Designing a nanobody against the enamine deaminase RidA

The nanobody covers a mixed surface on RidA from Microbacteriaceae: a helical stretch rich in nonpolar side chains, neighboring loops that mix acidic and hydrophobic residues, and a glutamate on a strand. All structures and outcomes here are predictions, with no binding measurements behind them.

Target sequence: MTTLTIGPDRQAIVTTLWTPFYESSGVPAAIRDGDVLRATGHTGEDEDLTFSADAAHQIRRTFVNLGGTLQEAGFAWADVVELRSFHVGLRDQAEALQAIADEFLGRPLPAWTAVGVPELWDEGSVVEMSCTAVRRGR

Starting nanobody: DVQLVESGGGVVQPGGSLRLSCVASGYLSSFDVLGWYRQAPGKEREKVAHITWDGSTGYADSAKGRFTISRDESKNTVYLQMNSLRPEDTAAYYCRAAVRRFGREYWGQGTLVTVSS

Predicted starting complex, target first:
């Protein structure tokens, strides 16, 4: 993992697997500003950057991928205060989304906006999530 | 545009070994994932192995312990060392290179591997 100081108590978080993407695009995996982390949208690809035809699998992978960035940045799922998710076929995903989210998120759930969209950037991608996480004094 | 060219395929007896090579026209370091896939006649293409930017590897269950993926940045080449070959490994083998989000994936034209007694 590489952190880049971009201001007083502000860093760009570039996880090891994110390095080539950051170098080509300038988009880090997250920005940490003090005790606040703002994660870039993460998608549900497998480790080989392929997308399963099973939407539930992509939902789980999205949580795993975003969770990896949280962990490398020193945050936990319990620190997440806002979640935004974008779905191709949201209504068909709703039951799986709730069940899988319960495995990663504690109650009460974070502030959560989930929206249906016509497409995401990568062909075959049907789930994308970004979040804001806050840790006080840790 | 990126081109991938596989080589090293051929006919081999069961138990034999082959080393496949895939030469890229672009830098290997610009890809987040490099991999090998295969497709037997009448079957769907399936993953064999992948290697990520940081050197982590993953293998299909059918390949574990027998196949090794590696790369050589100086030659812009990714390799698949295949040992203990079996008739069921007979397939066209394809090289894949992929980039994370906003990126693209690229495929080679394939190299044929035949394992026959």
């Amino acid at each position: 993992m590489t952190t880049l100081t971009i201001g007083p108590d502000r860093q760009a978080i570039v996880t090891t697997l994110w390095t080539p993407f950051y170098e080509s695009s300038g988009v880090p995996a997250a920005i940490r500003d003090g005790d606040v982390l703002r994660a870039t949208g993460h998608t549900g690809e497998d480790e080989d950057l392929t997308f399963s035809a099973d939407a539930a699998h992509q939902i789980r992978r999205t949580f795993v991928n975003l969770g990896g960035t949280l962990q490398e940045a020193g945050f936990a799922w319990a620190d997440v205060v806002e979640l935004r998710s974008f779905h191709v076929g949201l209504r068909d995903q709703a039951e799986a989304l709730q069940a899988i989210a319960d495995e990663f998120l504690g109650r009460p759930l974070p502030a959560w906006t989930a929206v249906g969209v016509p497409e995401l950037w990568d062909e075959g991608s049907v789930v994308e999530m970004s979040c804001t996480a806050v840790r006080r004094g840790r | 545009d990126v081109q991938l060219v596989e080589s090293g395929g051929g006919v081999v007896q069961p138990g034999g070994s082959l080393r496949l090579s895939c030469v890229a026209s672009g830098y290997l370091s610009s890809f987040d994932v490099l991999g090998w896939y295969r497709q037997a006649p009448g079957k769907e293409r399936e993953k064999v192995a992948h290697i990520t930017w940081d050197g982590s590897t993953g293998y299909a269950d059918s390949a574990k312990g027998r196949f090794t993926i590696s790369r050589d940045e100086s030659k812009n080449t990714v390799y698949l060392q295949m040992n203990s070959l079996r008739p069921e490994d007979t397939a066209a083998y394809y090289c894949r290179a992929a980039v994370r989000r906003f990126g693209r994936e690229y495929w080679g034209q394939g190299t044929l591997v035949t394992v026959s007694s």

Numbering runs sequentially along each chain and follows no antibody scheme. Each round mutates the reference, the best nanobody so far, which is initially the starting design. CDR1, CDR2 and CDR3 are the binder's variable loops.

1. What does T52G/R96Q do to the starting design? It is computed to be strongly unfavorable. In the reference, binder Thr52 in CDR2 rests against target Leu17, and binder Arg96 in CDR3 hydrogen-bonds to the backbone of target Asp48 and Leu49. The mutant cannot be placed reliably. Glutamine may be too short for those bonds, though glycine also removes a contacting side chain.

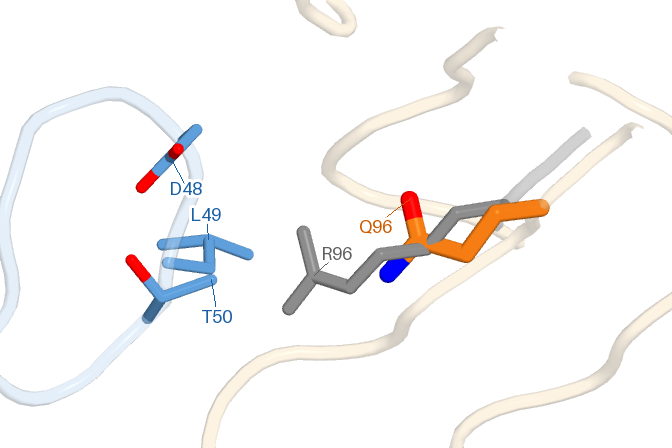
R96Q beside target Asp48, Leu49 and Thr50, with the old side chain gray, the new one orange and target residues blue. In every panel, a dashed line is a polar contact in that particular model; only those that persist from model to model count as bonds in the text.

2. How does W53S/R96K fare? The pair is computed to be unfavorable, and its docking is uncertain. Serine removes the CDR2 ring that lies against target Thr19 and Pro20. Lysine keeps the charge at binder position 96 but lacks arginine's branched array of hydrogen-bond donors. Either loss could matter.

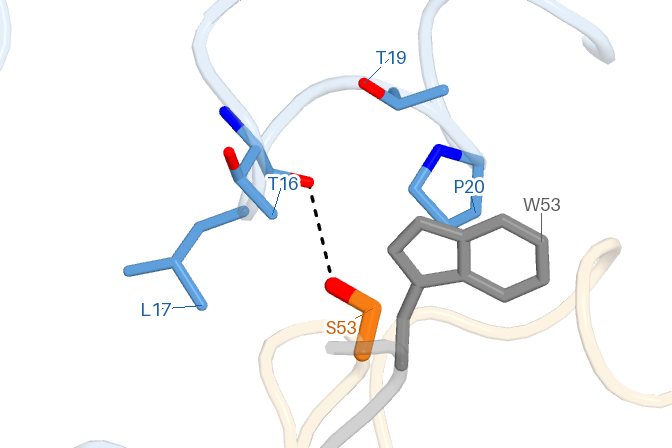
W53S near target Thr19 and Pro20.

3. What follows from S29R/A98V? The change is computed to be neutral, so the reference stays. Binder Ser29 in CDR1 only grazes target Pro20, and arginine finds no lasting partner. In CDR3, Val98 meets target Leu49 as alanine does, while binder Phe102 loses contact with target Trp121. The added bulk appears to buy little.

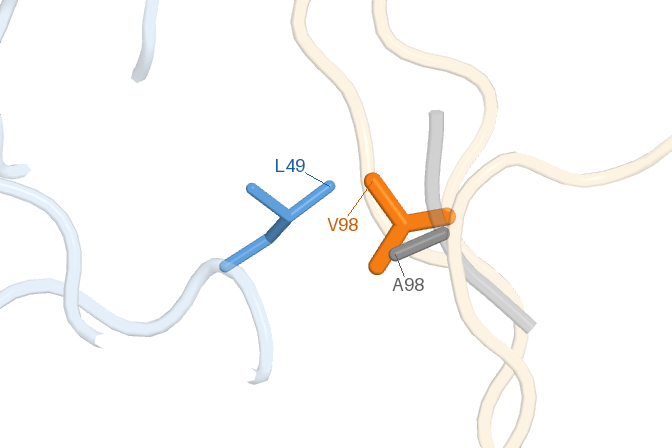
A98V next to target Leu49.

4. Does T52I/F102I make a difference? It is computed to be about neutral and is not kept. Binder residue 52 exchanges target Leu17 for Glu47. Binder Ile102 still touches target Phe21 and trades packing against target Trp121 for a backbone hydrogen bond, while binder Arg100 loses target Phe21. These shifts may roughly cancel.

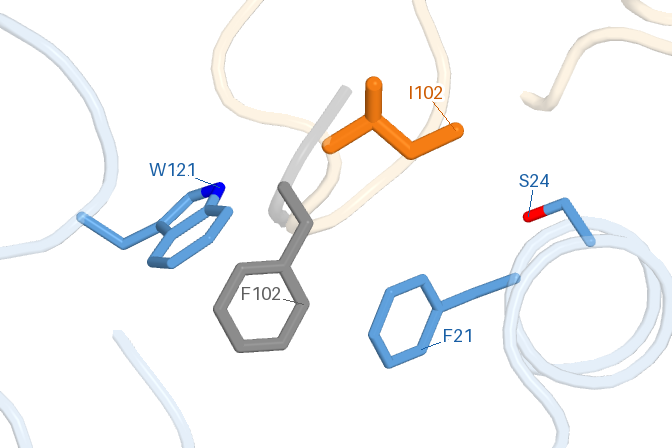
F102I with target Phe21, Ser24 and Trp121.

5. What is the effect of R96S/R101N in CDR3? This round is computed to be highly unfavorable and yields no dependable complex. In the reference, binder Arg101 touches target Phe21, hydrogen-bonds to the backbone of target Gly41 and forms a salt bridge with target Glu128. Short, neutral side chains probably cannot replace either arginine's interactions.

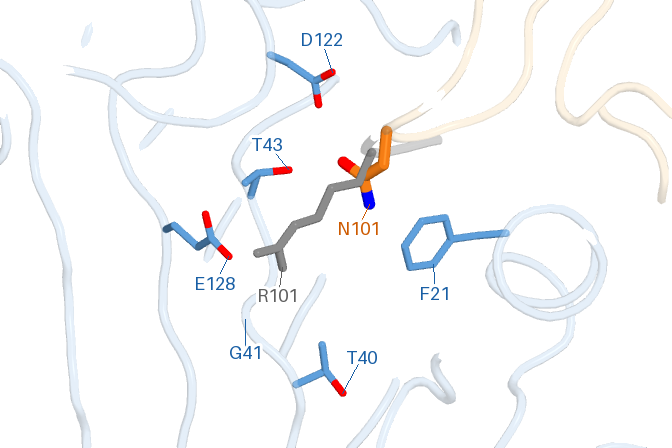
R101N near target Phe21, Gly41 and Glu128.

6. How does R101K/F102W compare with the reference? It is computed to be favorable and becomes the new reference. Binder Lys101 gives up the bond to target Gly41 but keeps target Phe21 and the Glu128 salt bridge, and adds target Trp18. Binder Trp102 retains target Phe21 and Trp121, reaches Val27 and gains a backbone hydrogen bond to Trp121. Binder Arg100 also picks up target Leu17. Wider nonpolar contact with the charge pair preserved plausibly explains the gain.

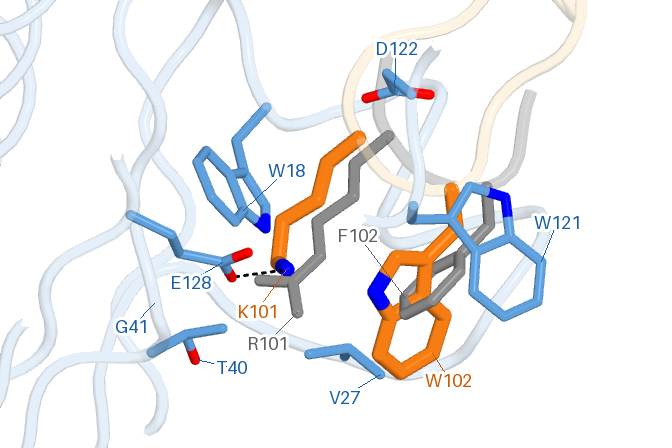
R101K/F102W among target Trp18, Val27, Trp121 and Glu128.

7. What happens with F31D/R96T? The result is computed to be strongly unfavorable, with no trustworthy placement. Binder Phe31 in CDR1 only brushes target Pro20, so the backbone bonds of binder Arg96 are the more obvious loss. Still, replacing a ring with a charge could disturb CDR1 itself.

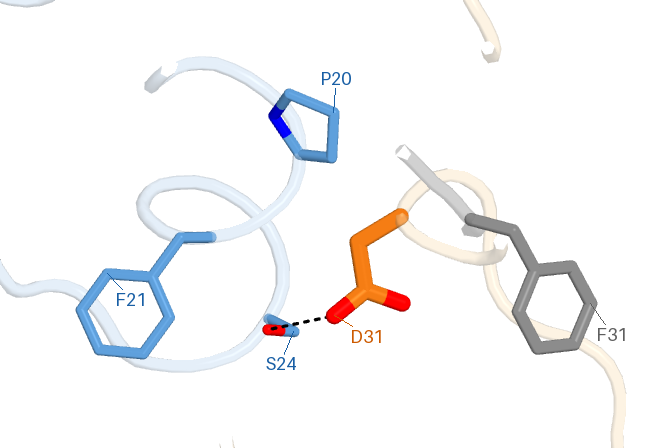
F31D near target Pro20, Phe21 and Ser24.

8. Where does W53L/K101W lead? It is computed to be unfavorable, and the binding mode is unresolved. Leucine shrinks a side chain that spans target Thr16, Thr19 and Pro20. Tryptophan at binder position 101 might seem suited to target Trp18 and Phe21, but it cannot form the salt bridge with target Glu128.

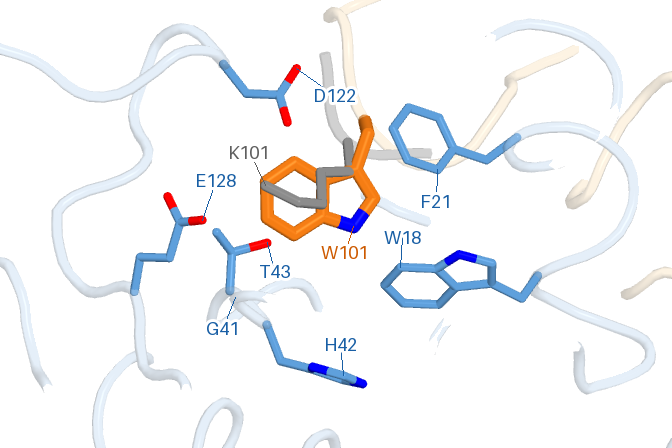
K101W with target Trp18, Phe21 and Glu128.

9. What comes of D32H/K101R? Together they are computed to be unfavorable. Binder His32 in CDR1 keeps target Pro20 and Leu49 and adds Leu17. Binder Arg101 keeps the salt bridge and regains target Gly41 but loses target Phe21. Hydrogen bonds also vanish between binder Arg100 and target Leu17, and between binder Trp102 and target Trp121, suggesting that CDR3 sits less well.

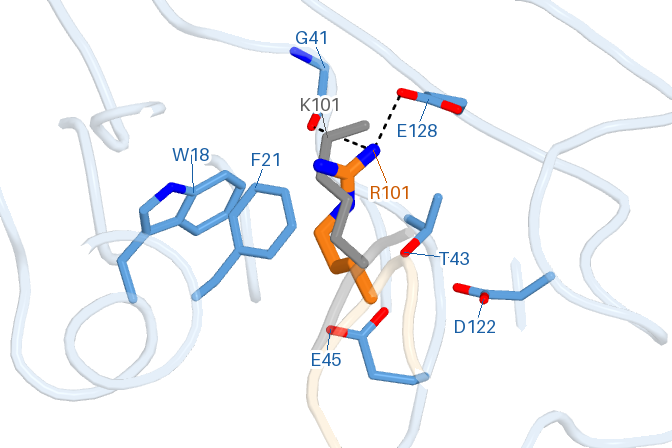
K101R near target Trp18, Phe21, Gly41 and Glu128.

10. How does the design respond to D32N/R100I? The pair is computed to be strongly favorable and is carried forward. Binder Ile100 forfeits a salt bridge with target Glu45 and a hydrogen bond to the target Leu17 backbone, but nestles among target Leu17, Trp18, Leu49 and now Phe21. Binder Asn32 leaves target Pro20 and takes over bonding to that backbone. Binder Ala98 gains target Leu49 and binder Val99 gains target Pro20 and Phe21, while binder Trp53 loses target Thr19 and Pro20. This hydrophobic patch seems to suit isoleucine, although neither mutation is tested alone.

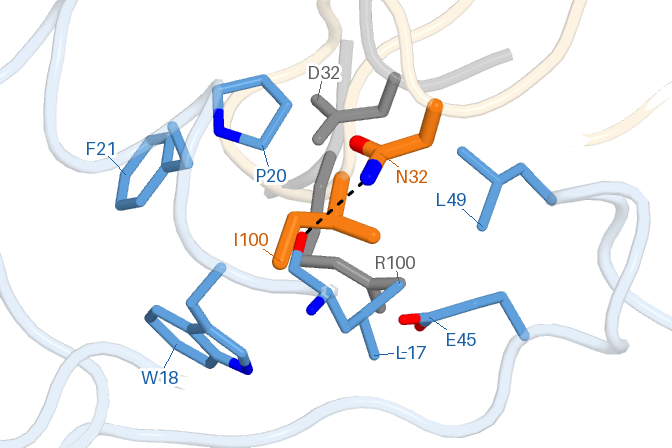
D32N/R100I among target Leu17, Trp18, Phe21, Glu45 and Leu49.

11. What does V33G/W102K bring? It is computed to be very unfavorable. Binder Val33 in CDR1 lies against target Asp48 and Leu49, whereas glycine scarcely reaches Leu49. Binder Lys102 keeps target Phe21 and the backbone hydrogen bond but no longer packs against target Ser25, Val27 or Trp121. Thinner packing at both sites likely outweighs the contacts gained elsewhere.

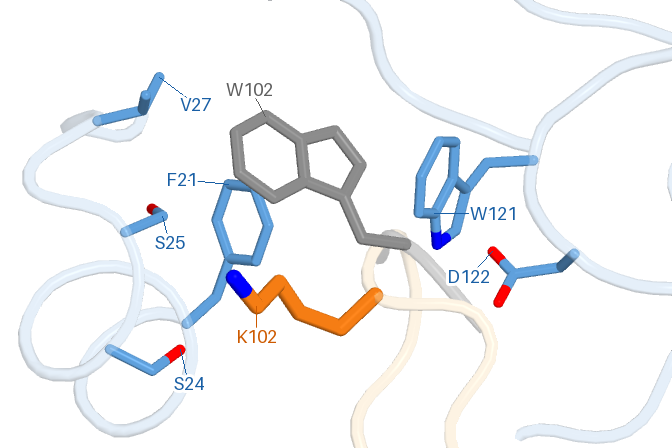
W102K with target Phe21, Ser25, Val27 and Trp121.

12. How does S30N/R96V turn out? This round is computed to be strongly unfavorable. Binder residue 30 in CDR1 skims target Pro20 both before and after. Binder Val96 cannot make arginine's bonds to the target backbone, and binder Asn32 and Ala98 both lose target Leu49. The inference is that Arg96 helps hold this target loop against the nanobody.

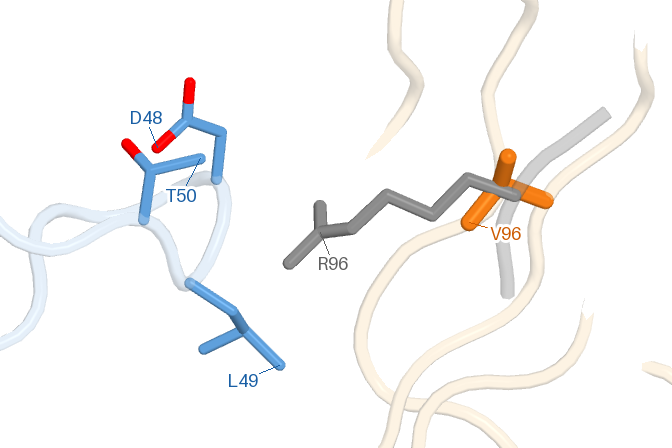
R96V beside target Asp48, Leu49 and Thr50.

13. What about W102F/G103F? These CDR3 mutations are computed to be highly unfavorable. The smaller ring at 102 keeps target Phe21 and Trp121 but misses Ser25 and Val27. Binder Gly103 hydrogen-bonds through its backbone to target Asp122, while phenylalanine there makes no stable contact. Glycine may permit a loop shape that a bulky residue resists.

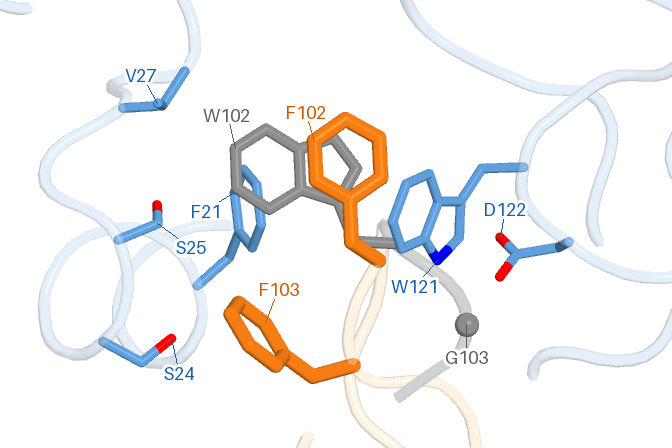
W102F/G103F near target Ser25, Val27, Trp121 and Asp122.

14. What results from K101F/W102F? The combination is computed to be very unfavorable, and no reliable complex emerges. Phenylalanine at 101 offers neither lysine's charge for target Glu128 nor its hydrogen-bond donor for target Gly41, a bond present in this reference. The smaller ring at 102 may add to the cost.

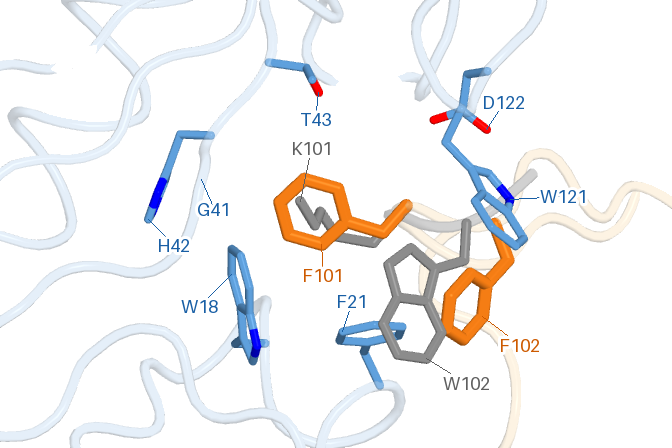
K101F/W102F among target Trp18, Phe21, Gly41 and Trp121.

15. How does V33I/W102Q perform? It is computed to be strongly unfavorable. The mutant's position is too uncertain to read contacts from. Glutamine presumably covers target Phe21, Val27 and Trp121 less well than tryptophan, and isoleucine might crowd target Asp48 and Leu49.

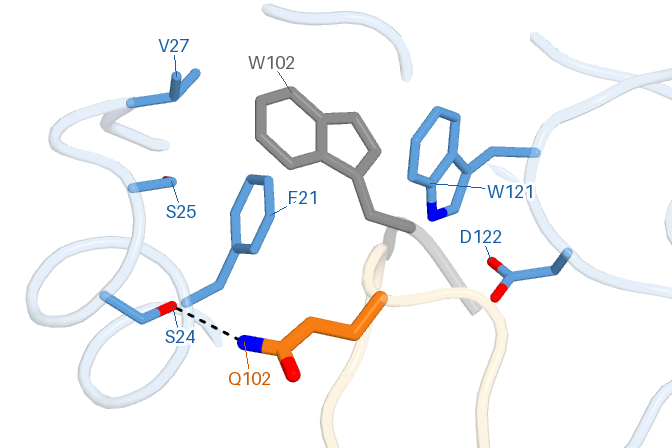
W102Q beside target Phe21, Val27 and Trp121.

16. What changes with W102R/R104T? The pair is computed to be unfavorable. Binder Arg102 keeps target Phe21 and Trp121 and adds a backbone hydrogen bond to Asp122, but loses Ser25 and Val27. Farther along CDR3, Thr104 drops arginine's contact with target Phe21 and its hydrogen bond to target Ser24. The new bond apparently does not make up the difference.

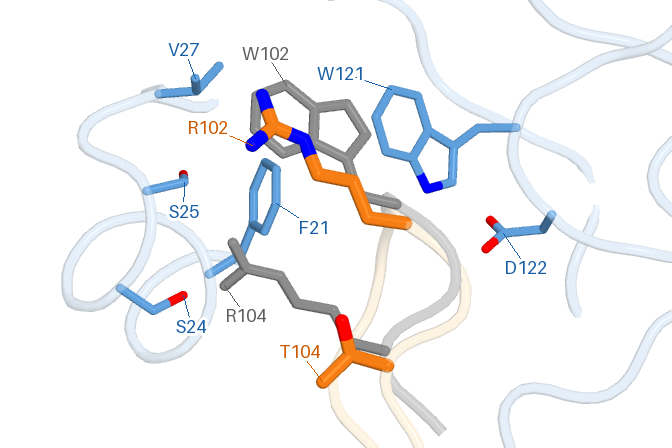
W102R/R104T with target Phe21, Ser24, Val27 and Asp122.

17. Where does V33H/R104F leave the design? It is computed to be highly unfavorable, without a credible docked arrangement. Histidine may fit poorly where valine meets target Asp48 and Leu49, and a phenylalanine side chain cannot hydrogen-bond to target Ser24. The two effects cannot be separated.

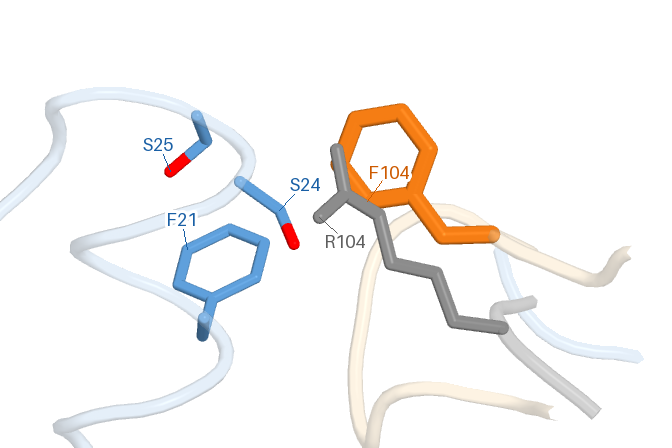
R104F near target Phe21, Ser24 and Ser25.

18. What does W53R/R104N do? It is computed to be favorable and becomes the reference. Binder residue 53 moves from target Thr16 to Pro20, while binder Asn104 loses the bond to target Ser24 and only skirts target Phe21 and Asp122. The contacts do not explain the gain. It does suggest that binder Arg104 is dispensable, pointing toward the partner mutations in rounds 16 and 17.

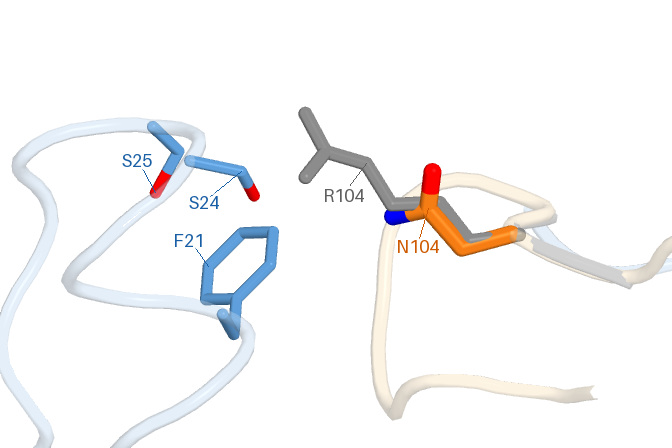
R104N beside target Phe21, Ser24 and Ser25.

The best design carries D32N/W53R/R100I/R101K/F102W/R104N, from rounds 6, 10 and 18. It is computed to be far more favorable than the start, and its interface is predicted with confidence.

Final nanobody: DVQLVESGGGVVQPGGSLRLSCVASGYLSSFNVLGWYRQAPGKEREKVAHITRDGSTGYADSAKGRFTISRDESKNTVYLQMNSLRPEDTAAYYCRAAVIKWGNEYWGQGTLVTVSS

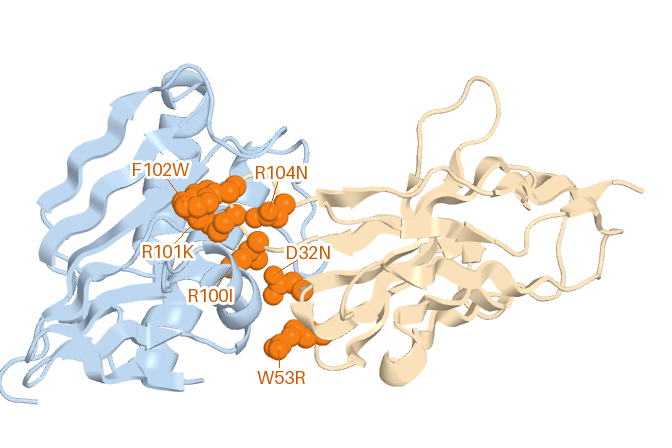
The whole final complex, with the target pale blue, the binder pale orange and side chains that differ from the start as orange spheres.

Against this target, the predictions favor an interface carried mainly by CDR3. They favor arginine at binder position 96 to bond with the backbone of target Asp48 and Leu49, and isoleucine at 100 for the nonpolar patch of target Leu17, Trp18, Phe21 and Leu49. Position 101 does best with a positive side chain facing target Glu128, lysine in the best design. Tryptophan at 102 spans target Phe21, Ser25, Val27 and Trp121, and glycine at 103 bonds to target Asp122. In CDR1, the preferred residues are asparagine at 32 for the target Leu17 backbone and valine at 33 against target Asp48 and Leu49. Binder Lys47 and His50 also meet target Asp48 but are never varied.

The predictions argue against replacing binder Arg96, removing the charge at 101, giving up Trp102, resizing Val33 or adding bulk at 103, while positions 53 and 104 accept at least some change. Because every mutation comes in a pair, these preferences for single positions remain inferences.